Tuning a minibinder against ribosomal protein uS5

The target comes from uS5, a protein of the small subunit of the bacterial ribosome.

Target sequence: MEKIIAVNRVSKTVKGGRHFGFSVLVCVGDQKGRVGIALGKAKAVPDAVRKGLEKAKKGLITVPMYKGTIPHPYLGKFGASSVMLRPAAPGTGVIAGGAVRAIFEALGVKDILSKRIGSNNPVNVAKATLDALKRLRGVAGVAKARGLTPAQVIYG

The starting binder has three helices: SEEERILDELEDKFMNKINERIEEANDNNETKNAKKTLDKIQQGFEKEYEDFFKELKSKGFSKKKAKEKVKQLKKYFKSYQ

In silico complex, binder last:
């Protein structure tokens, strides 16, 4: 699964005059717990998307999941943006907007709650989301460290 | 120049419309393929190109120059080698 999150025009001053390019934020995922994001830059949007997808595929992360949701809450941060992620019960669905939803759809999470706090810049929101996903610990590891069952880790 | 300032302003307005379409596509989970998303956005943009043309004319661009700038804007969505 491949998604475009945002397209931005960028100005460049180079020898011979002023030129325009594009910076495109993309995400890729296998819908089975692996996801990546990247910025692609080029003079045309399709080329920027292609470059971004190549970079995102090289930087895939594996997200620990349990029965279609994440193992525990976490607040991801990047710049002025924060994204709170919380586990959700089966049937909740993906409660997310814009960039966060795109990442979750590519990831393949079935049930999750999220809330964006601060800046709504899609690049920072996406990076904040990935910050949280990178820091999630597997359910078994958390359960062992705390003396809890997997259900107690996720649902309380 | 004033002409460049007008073009920058109008192109930024156009880019905002593209990002609105991208957000809508993501909220609806309409496509799983980035190329198809771009193609769908481009197909739906005929009114936006027409508005861009009209705004250029209202700012003093000739019909010929306005058409040239719309053609150039469309090129941003075509691949280069």
């Amino acid at each position: 699964m491949e998604k475009i999150i945002a397209v931005n025009r960028v100005s460049k001053t180079v020898k011979g005059g002023r030129h325009f390019g594009f910076s495109v934020l993309v995400c890729v995922g296998d819908q089975k717990g692996r996801v990546g994001i990247a910025l692609g830059k080029a003079k045309a949007v399709p080329d920027a998307v292609r470059k971004g997808l190549e970079k995102a595929k090289k930087g895939l992360i594996t997200v620990p999941m349990y029965k279609g949701t994440i193992p525990h809450p976490y607040l991801g941060k990047f710049g002025a943006s924060s994204v709170m992620l919380r586990p959700a019960a089966p049937g909740t669905g993906v409660i997310a907007g814009g960039a966060v939803r795109a990442i979750f759809e590519a990831l393949g999470v079935k049930d999750i709650l999220s809330k964006r706090i601060g800046s709504n810049n899609p690049v920072n929101v996406a990076k904040a989301t990935l910050d949280a996903l990178k820091r999630l610990r597997g359910v078994a590891g958390v359960a062992k460290a705390r003396g809890l069952t997997p259900a107690q880790v996720i649902y309380g | 120049s004033e002409e460049e300032r007008i073009l920058d302003e109008l192109e930024d307005k156009f880019m905002n419309k593209i990002n609105e379409r991208i957000e809508e596509a993501n909220d609806n989970n309409e496509t799983k393929n980035a190329k198809k998303t771009l193609d769908k956005i481009q197909q739906g943009f005929e009114k936006e190109y027409e508005d861009f043309f009209k705004e250029l004319k209202s700012k003093g661009f000739s019909k010929k120059k306005a058409k040239e700038k719309v053609k150039q804007l469309k090129k941003y969505f075509k691949s280069y080698q």

The site spans the target's strand from Glu2 to Arg9, nearby Arg18, Phe20 and Phe22, a helix beginning at Val45, and a patch around Gly98. Every structure and outcome here is a model's prediction, and none has been measured.

The first candidate changes Tyr76 to Ala and Phe77 to Gln, and as a result predicted affinity falls. In the binder's third helix, Ala76 keeps the contact with target Phe22 and the backbone hydrogen bond to target Val45. Gln77 only grazes Val45, where the phenyl ring sat snugly, which may explain the loss.

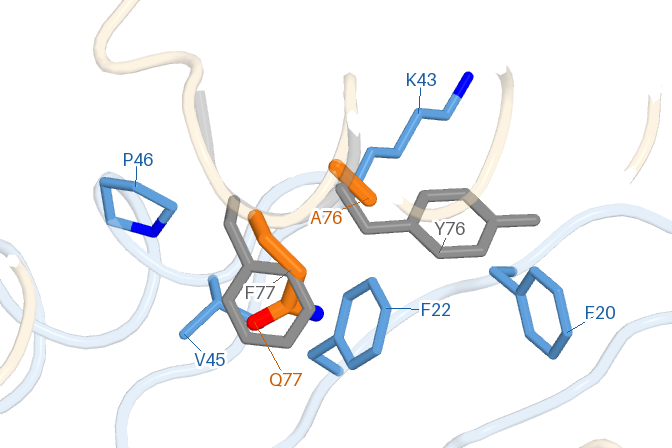
Tyr76 to Ala and Phe77 to Gln near target Phe22 and Val45, with old side chains gray, new ones orange and target residues blue. In every panel, a dashed line is a polar contact in that particular model; only those that persist from model to model count as bonds in the text.

Modeled next are Asp8 to Asn, Asp12 to Glu and Asn19 to Asp in the first helix, which appear to impair binding. Positions 8 and 12 lose their salt bridges to target arginines. The binder shifts, and Asp19 pairs with target Arg9 in place of a hydrogen bond to the Val7 backbone.

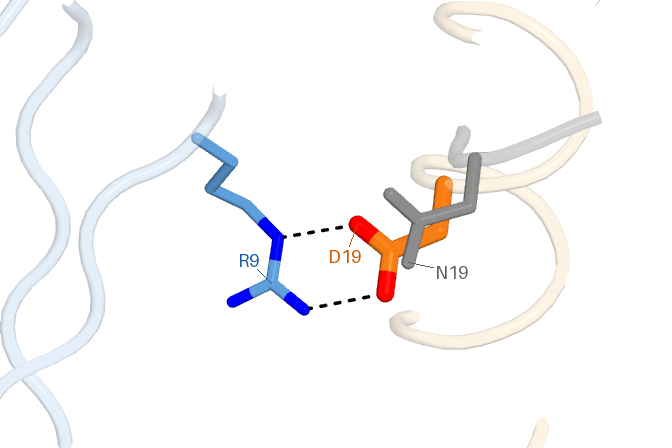
Asn19 to Asp beside target Arg9, with the old binder overlaid on the new pose.

Ile22 to Lys with Leu38 to Arg makes for a far worse predicted binder, with no reliable placement on the target. Both original side chains lie against target Ile4 and neighboring hydrophobic residues, where burying a charge is probably costly.

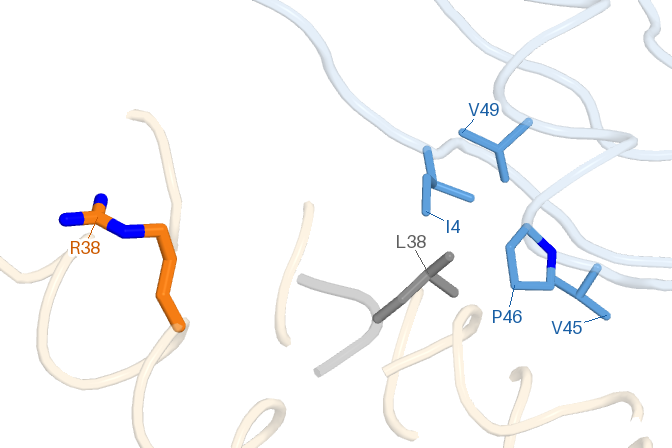
Leu38 to Arg, overlaid on the earlier pose, near target Ile4, Val45 and Pro46.

The variant with Asn29 to Trp and Ala34 to Gly shows much poorer computed binding and no trustworthy pose. Loop residue Asn29 had hydrogen-bonded to target Lys3, and Ala34 had touched target Ile4. Glycine may also loosen the second helix, though either mutation could be responsible.

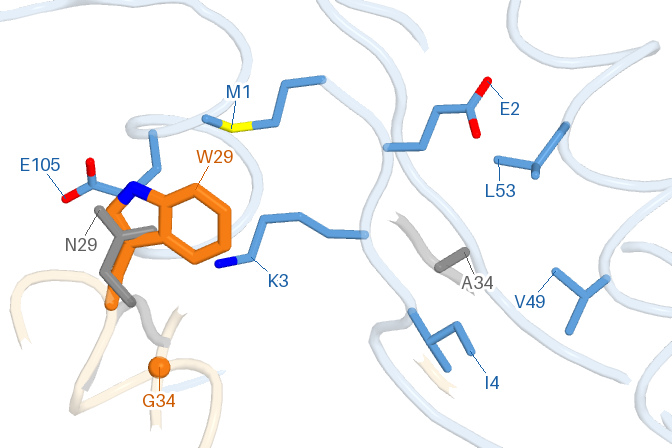
Asn29 to Trp and Ala34 to Gly near target Lys3, Ile4 and Glu105.

With Ala34 to Met and Tyr76 to Phe, predicted affinity drops. Phe76 keeps its contacts and adds target Phe20. The longer Met34 leaves target Ile4 for Val49 and Leu53, while binder Leu38 loses target Val45, suggesting that the second helix sits less well.

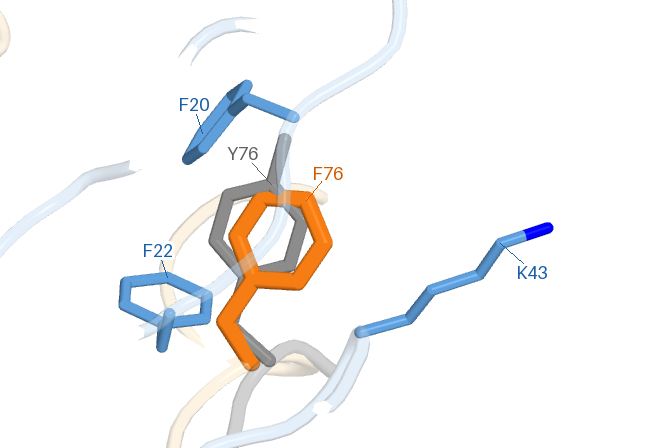
Tyr76 to Phe beside target Phe20 and Phe22.

Asn19 to Tyr with Tyr76 to Gln appears to weaken modeled binding. Gln76 preserves the old contacts, but Tyr19 moves its hydrogen bond from the target's Val7 backbone to that of Arg9. Binder Met15 and Ile22 each lose a contact on that strand, perhaps displaced by the ring.

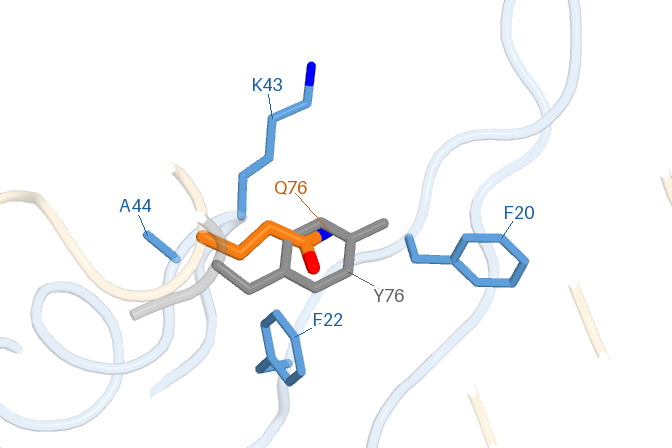
Tyr76 to Gln near target Phe20, Phe22 and Lys43.

Lys32 to Gln and Tyr80 to Trp make for an essentially unchanged binder in the prediction, so neither is kept. Gln32 retains the backbone hydrogen bond to target Glu2, which needs no particular side chain. Near the binder's tail, Trp80 trades target Ala44 and Asp47 for Pro46 and Val49.

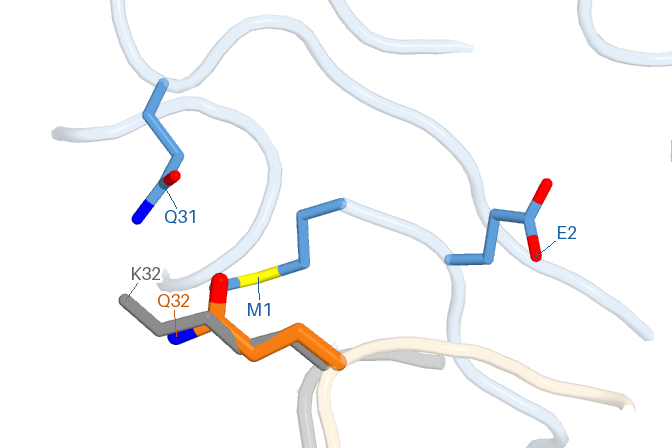
Lys32 to Gln beside target Met1 and Glu2.

The candidate with Asn26 to Trp and Lys32 to Ser shows poorer predicted binding. Trp26 still hydrogen-bonds to the target's Ile4 backbone and gains Ile5, Gly98 and Ala99. However, Ser32 hardly reaches the target, and binder Ile22 loses target Ile5 and Val7, possibly crowded by the indole.

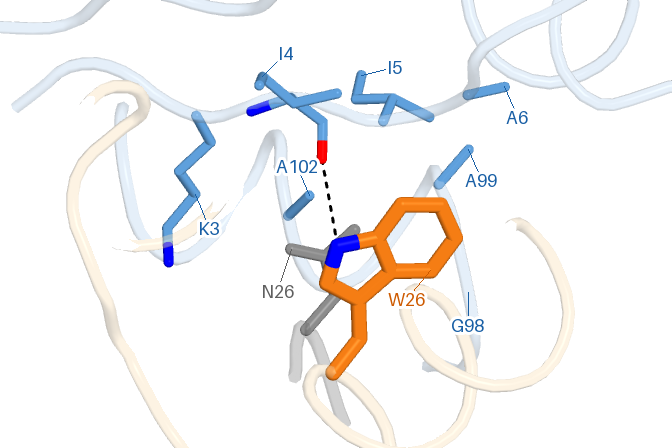
Asn26 to Trp among target Ile4, Ile5, Gly98 and Ala99.

After Asp8 to Glu and Tyr76 to Phe, computed affinity stays about level. Glu8 keeps only the salt bridge to target Arg9, and Phe76 again meets target Phe20 and Phe22. This hints that Met34 was the trouble in the earlier Phe76 pairing.

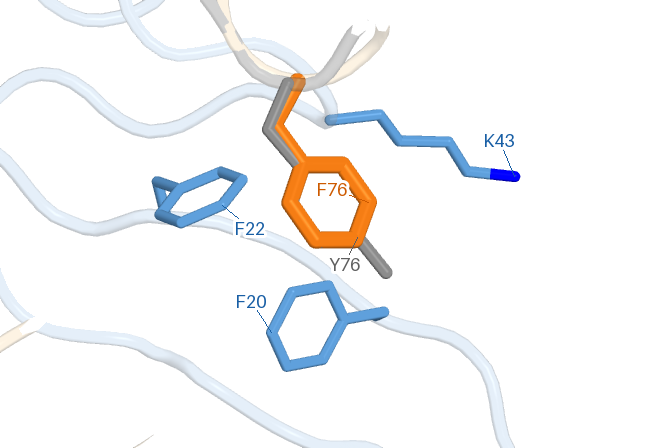
Tyr76 to Phe near target Phe20, Phe22 and Lys43.

Lys32 to Leu with Thr37 to Trp appears to leave modeled binding unaffected. Leu32 gives up target Met1 and the bond to Glu2. In the second helix, Trp37 reaches target Ile4 as binder Ala34 loses it, so gains and losses may cancel.

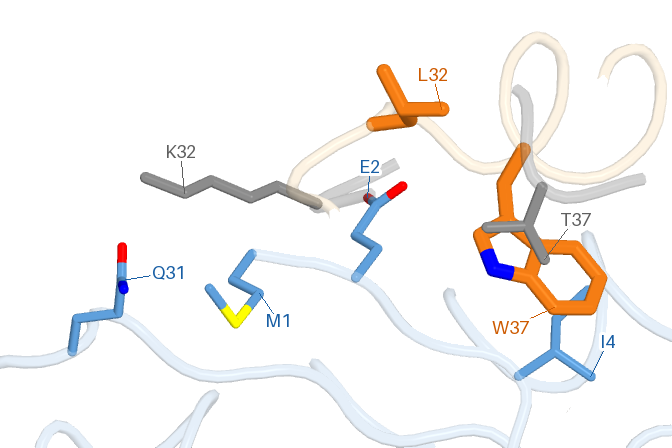
Lys32 to Leu and Thr37 to Trp near target Met1, Glu2 and Ile4.

Asn26 to Ile and Ser79 to Val make for a better predicted binder, which replaces the starting sequence as the best design so far. Ile26 exchanges a hydrogen bond for packing against target Ile4, Ile5 and Ala6. Val79 swaps its bond to target Asp47 for contact with Pro46. Both plausibly suit these nonpolar surfaces, though the binder's acids also move from target Arg9 toward Arg18.

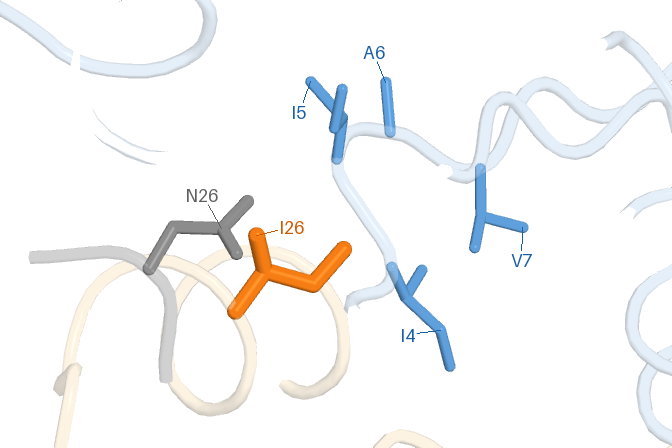
Asn26 to Ile beside target Ile4, Ile5 and Ala6, with the old binder overlaid on the new pose.

Built on that design, the variant with Asn16 to Asp and Lys75 to Tyr shows far poorer predicted binding. Position 16 loses its hydrogen bond to target Arg9, while position 75 merely brushes target Ala44 either way. The binder shifts, and its Asp8 and Asp12 release target Arg18, but the size of the drop is hard to explain.

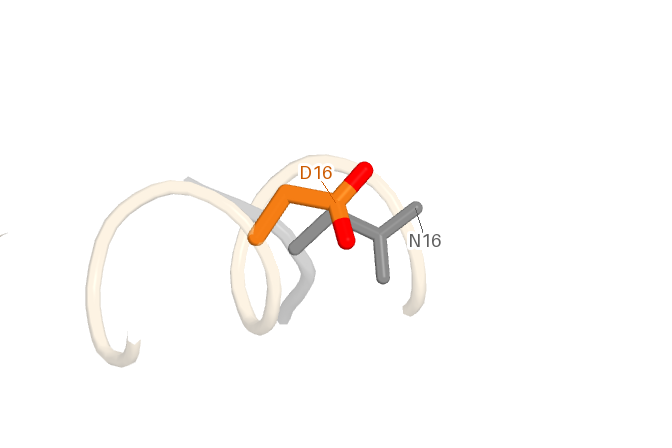
Asn16 to Asp, with the old binder overlaid on the new pose and no target residue close enough to draw.

As a result of Lys54 to Glu and Tyr76 to Lys, predicted affinity falls sharply. Position 54 has no lasting target contact before or after. Lys76 loses tyrosine's hydrogen bond to the target's Phe20 backbone, and the binder shifts. A positive charge beside target Phe20 and Phe22, near Lys43, may be unwelcome.

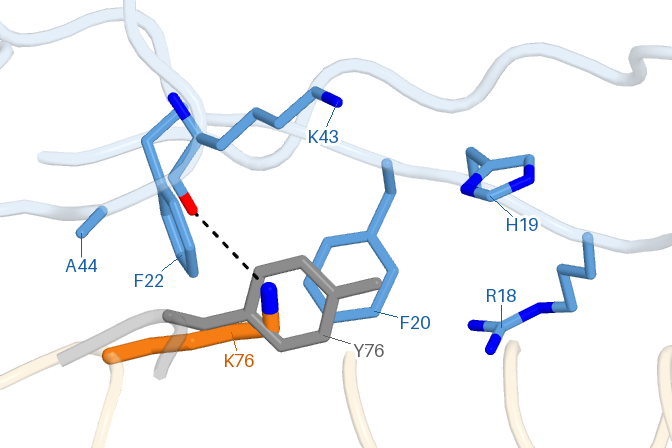
Tyr76 to Lys near target Arg18, Phe20, Phe22 and Lys43.

Here the model tests Glu11 to Asp and Asn16 to Met, which appear to impair binding. The shorter Asp11 pairs with target Arg9 instead of Arg18, and Met16 cannot supply asparagine's hydrogen bond to Arg9. The pose moves again, and binder Asp8 and Asp12 also leave Arg18.

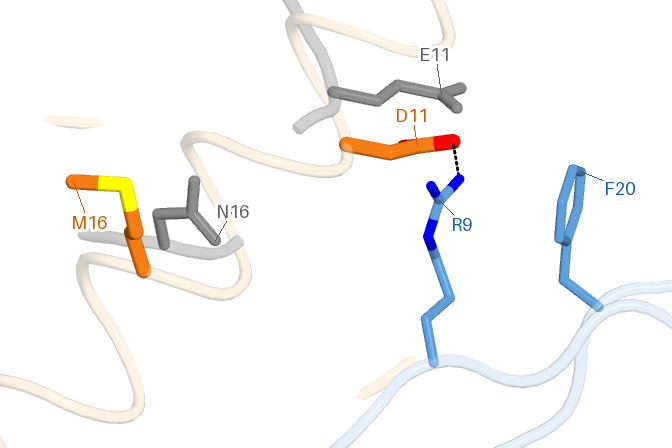
Glu11 to Asp and Asn16 to Met near target Arg9 and Phe20, with the old binder overlaid on the new pose.

Asp27 to Asn, Ala34 to Pro and Tyr76 to Ala make for a better predicted binder, and all three enter the best design so far. Asn27 adds a hydrogen bond to the target's Gly98 backbone. Pro34 loses a backbone bond to target Glu2 but reaches Val49 while keeping Ile4, and proline often suits the start of a helix. Ala76 gives up target Phe20 yet holds Phe22 and Val45. The pose shifts, and no single mutation can take the credit.

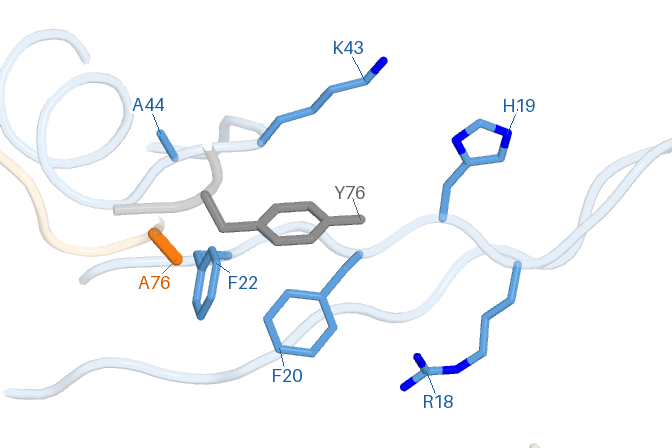
Tyr76 to Ala near target Phe20, Phe22 and Lys43.

The variant with Ala76 to Leu and Phe77 to Gln shows much poorer computed binding, with no dependable pose. Both positions had held target Val45. Gln77 has now featured in two setbacks, suggesting that the ring matters, although Leu76 may contribute.

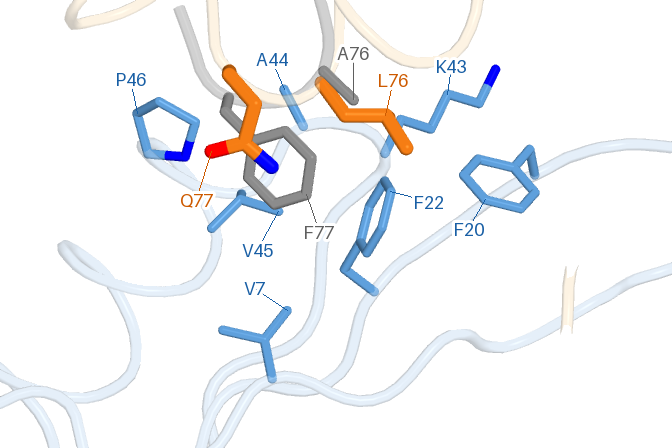
Ala76 to Leu and Phe77 to Gln, overlaid on the earlier pose, near target Phe22 and Val45.

Through Met15 to Ile and Lys35 to Leu, predicted affinity rises, giving a new best design so far. Ile15 keeps target Val7 and Phe22 and adds Arg9. Lys35 had no stable contact, whereas Leu35 rests on target Pro46, Val49 and Arg50, plausibly extending the hydrophobic interface and removing a charge near that arginine.

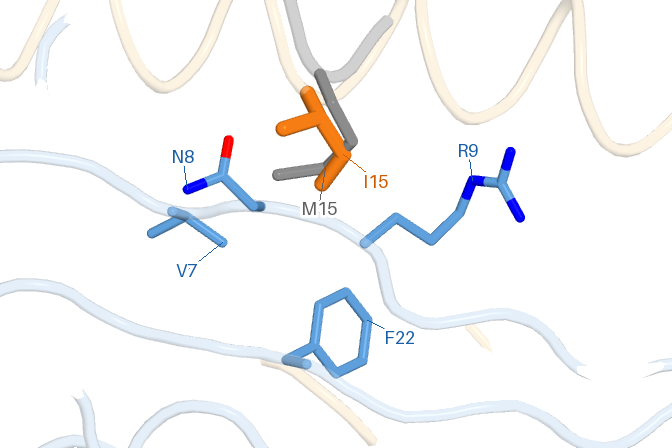
Met15 to Ile among target Val7, Arg9 and Phe22.

Asp8 to Ala with Ile18 to Val appears to leave modeled binding unchanged, and neither is kept. Position 18 only skims target Val7 in both forms. Ala8 loses salt bridges to target Arg9 and Arg18, suggesting that these particular links add little.

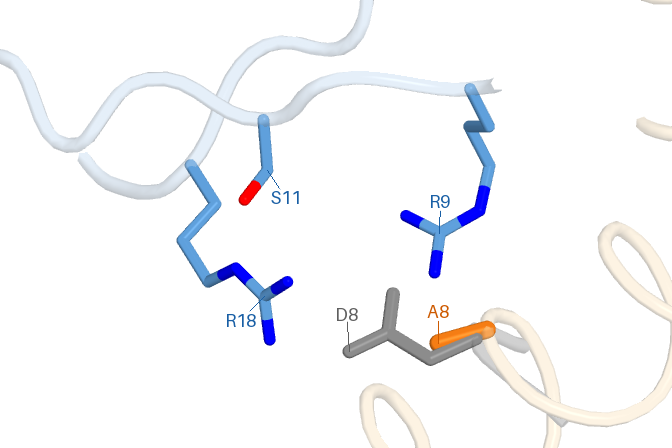
Asp8 to Ala near target Arg9 and Arg18.

The best design overall carries Ile15, Ile26, Asn27, Pro34, Leu35, Ala76 and Val79. It is predicted to bind far better than the start, with a confidently modeled interface.

Final sequence: SEEERILDELEDKFINKINERIEEAINNNETKNPLKTLDKIQQGFEKEYEDFFKELKSKGFSKKKAKEKVKQLKKAFKVYQ

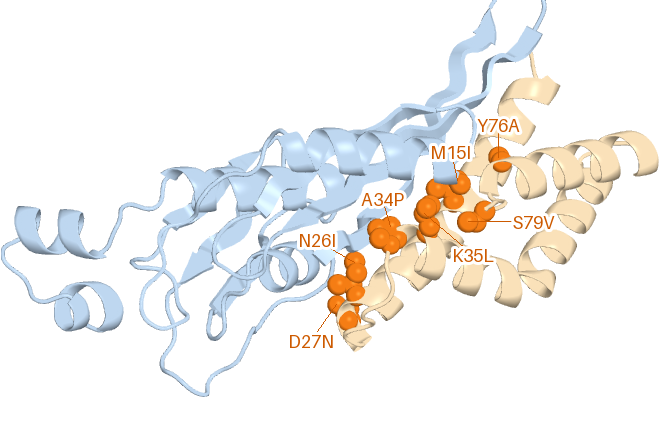
The final complex, with the target pale blue, the binder pale orange and side chains that differ from the start as orange spheres.

The predictions favor moderately sized hydrophobic side chains along this target's strand and helix. Binder Ile15 covers target Val7 and Phe22, Ile22 covers Ile4 and Ile5, and Ile26 ends up against Gly98, Arg101 and Ala102. Binder Pro34, Leu35 and Leu38 span the surface from target Ile4 to Val49, while Phe77 and Val79 hold target Val45 and Pro46. Position 76 bonds to target Val45 through its backbone, and alanine suffices.

Around that core, the predictions favor asparagines at binder positions 19 and 27 to bond with the target's backbone, and acids at 11 and 12 facing target Arg9, with Asp8 apparently dispensable. Because mutations came in groups, the warnings are inferences: avoid positive charges at 22, 38 and 76, bulky rings at 19, 26 and 29, glycine or methionine at 34, glutamine at 77, and replacing Asn16.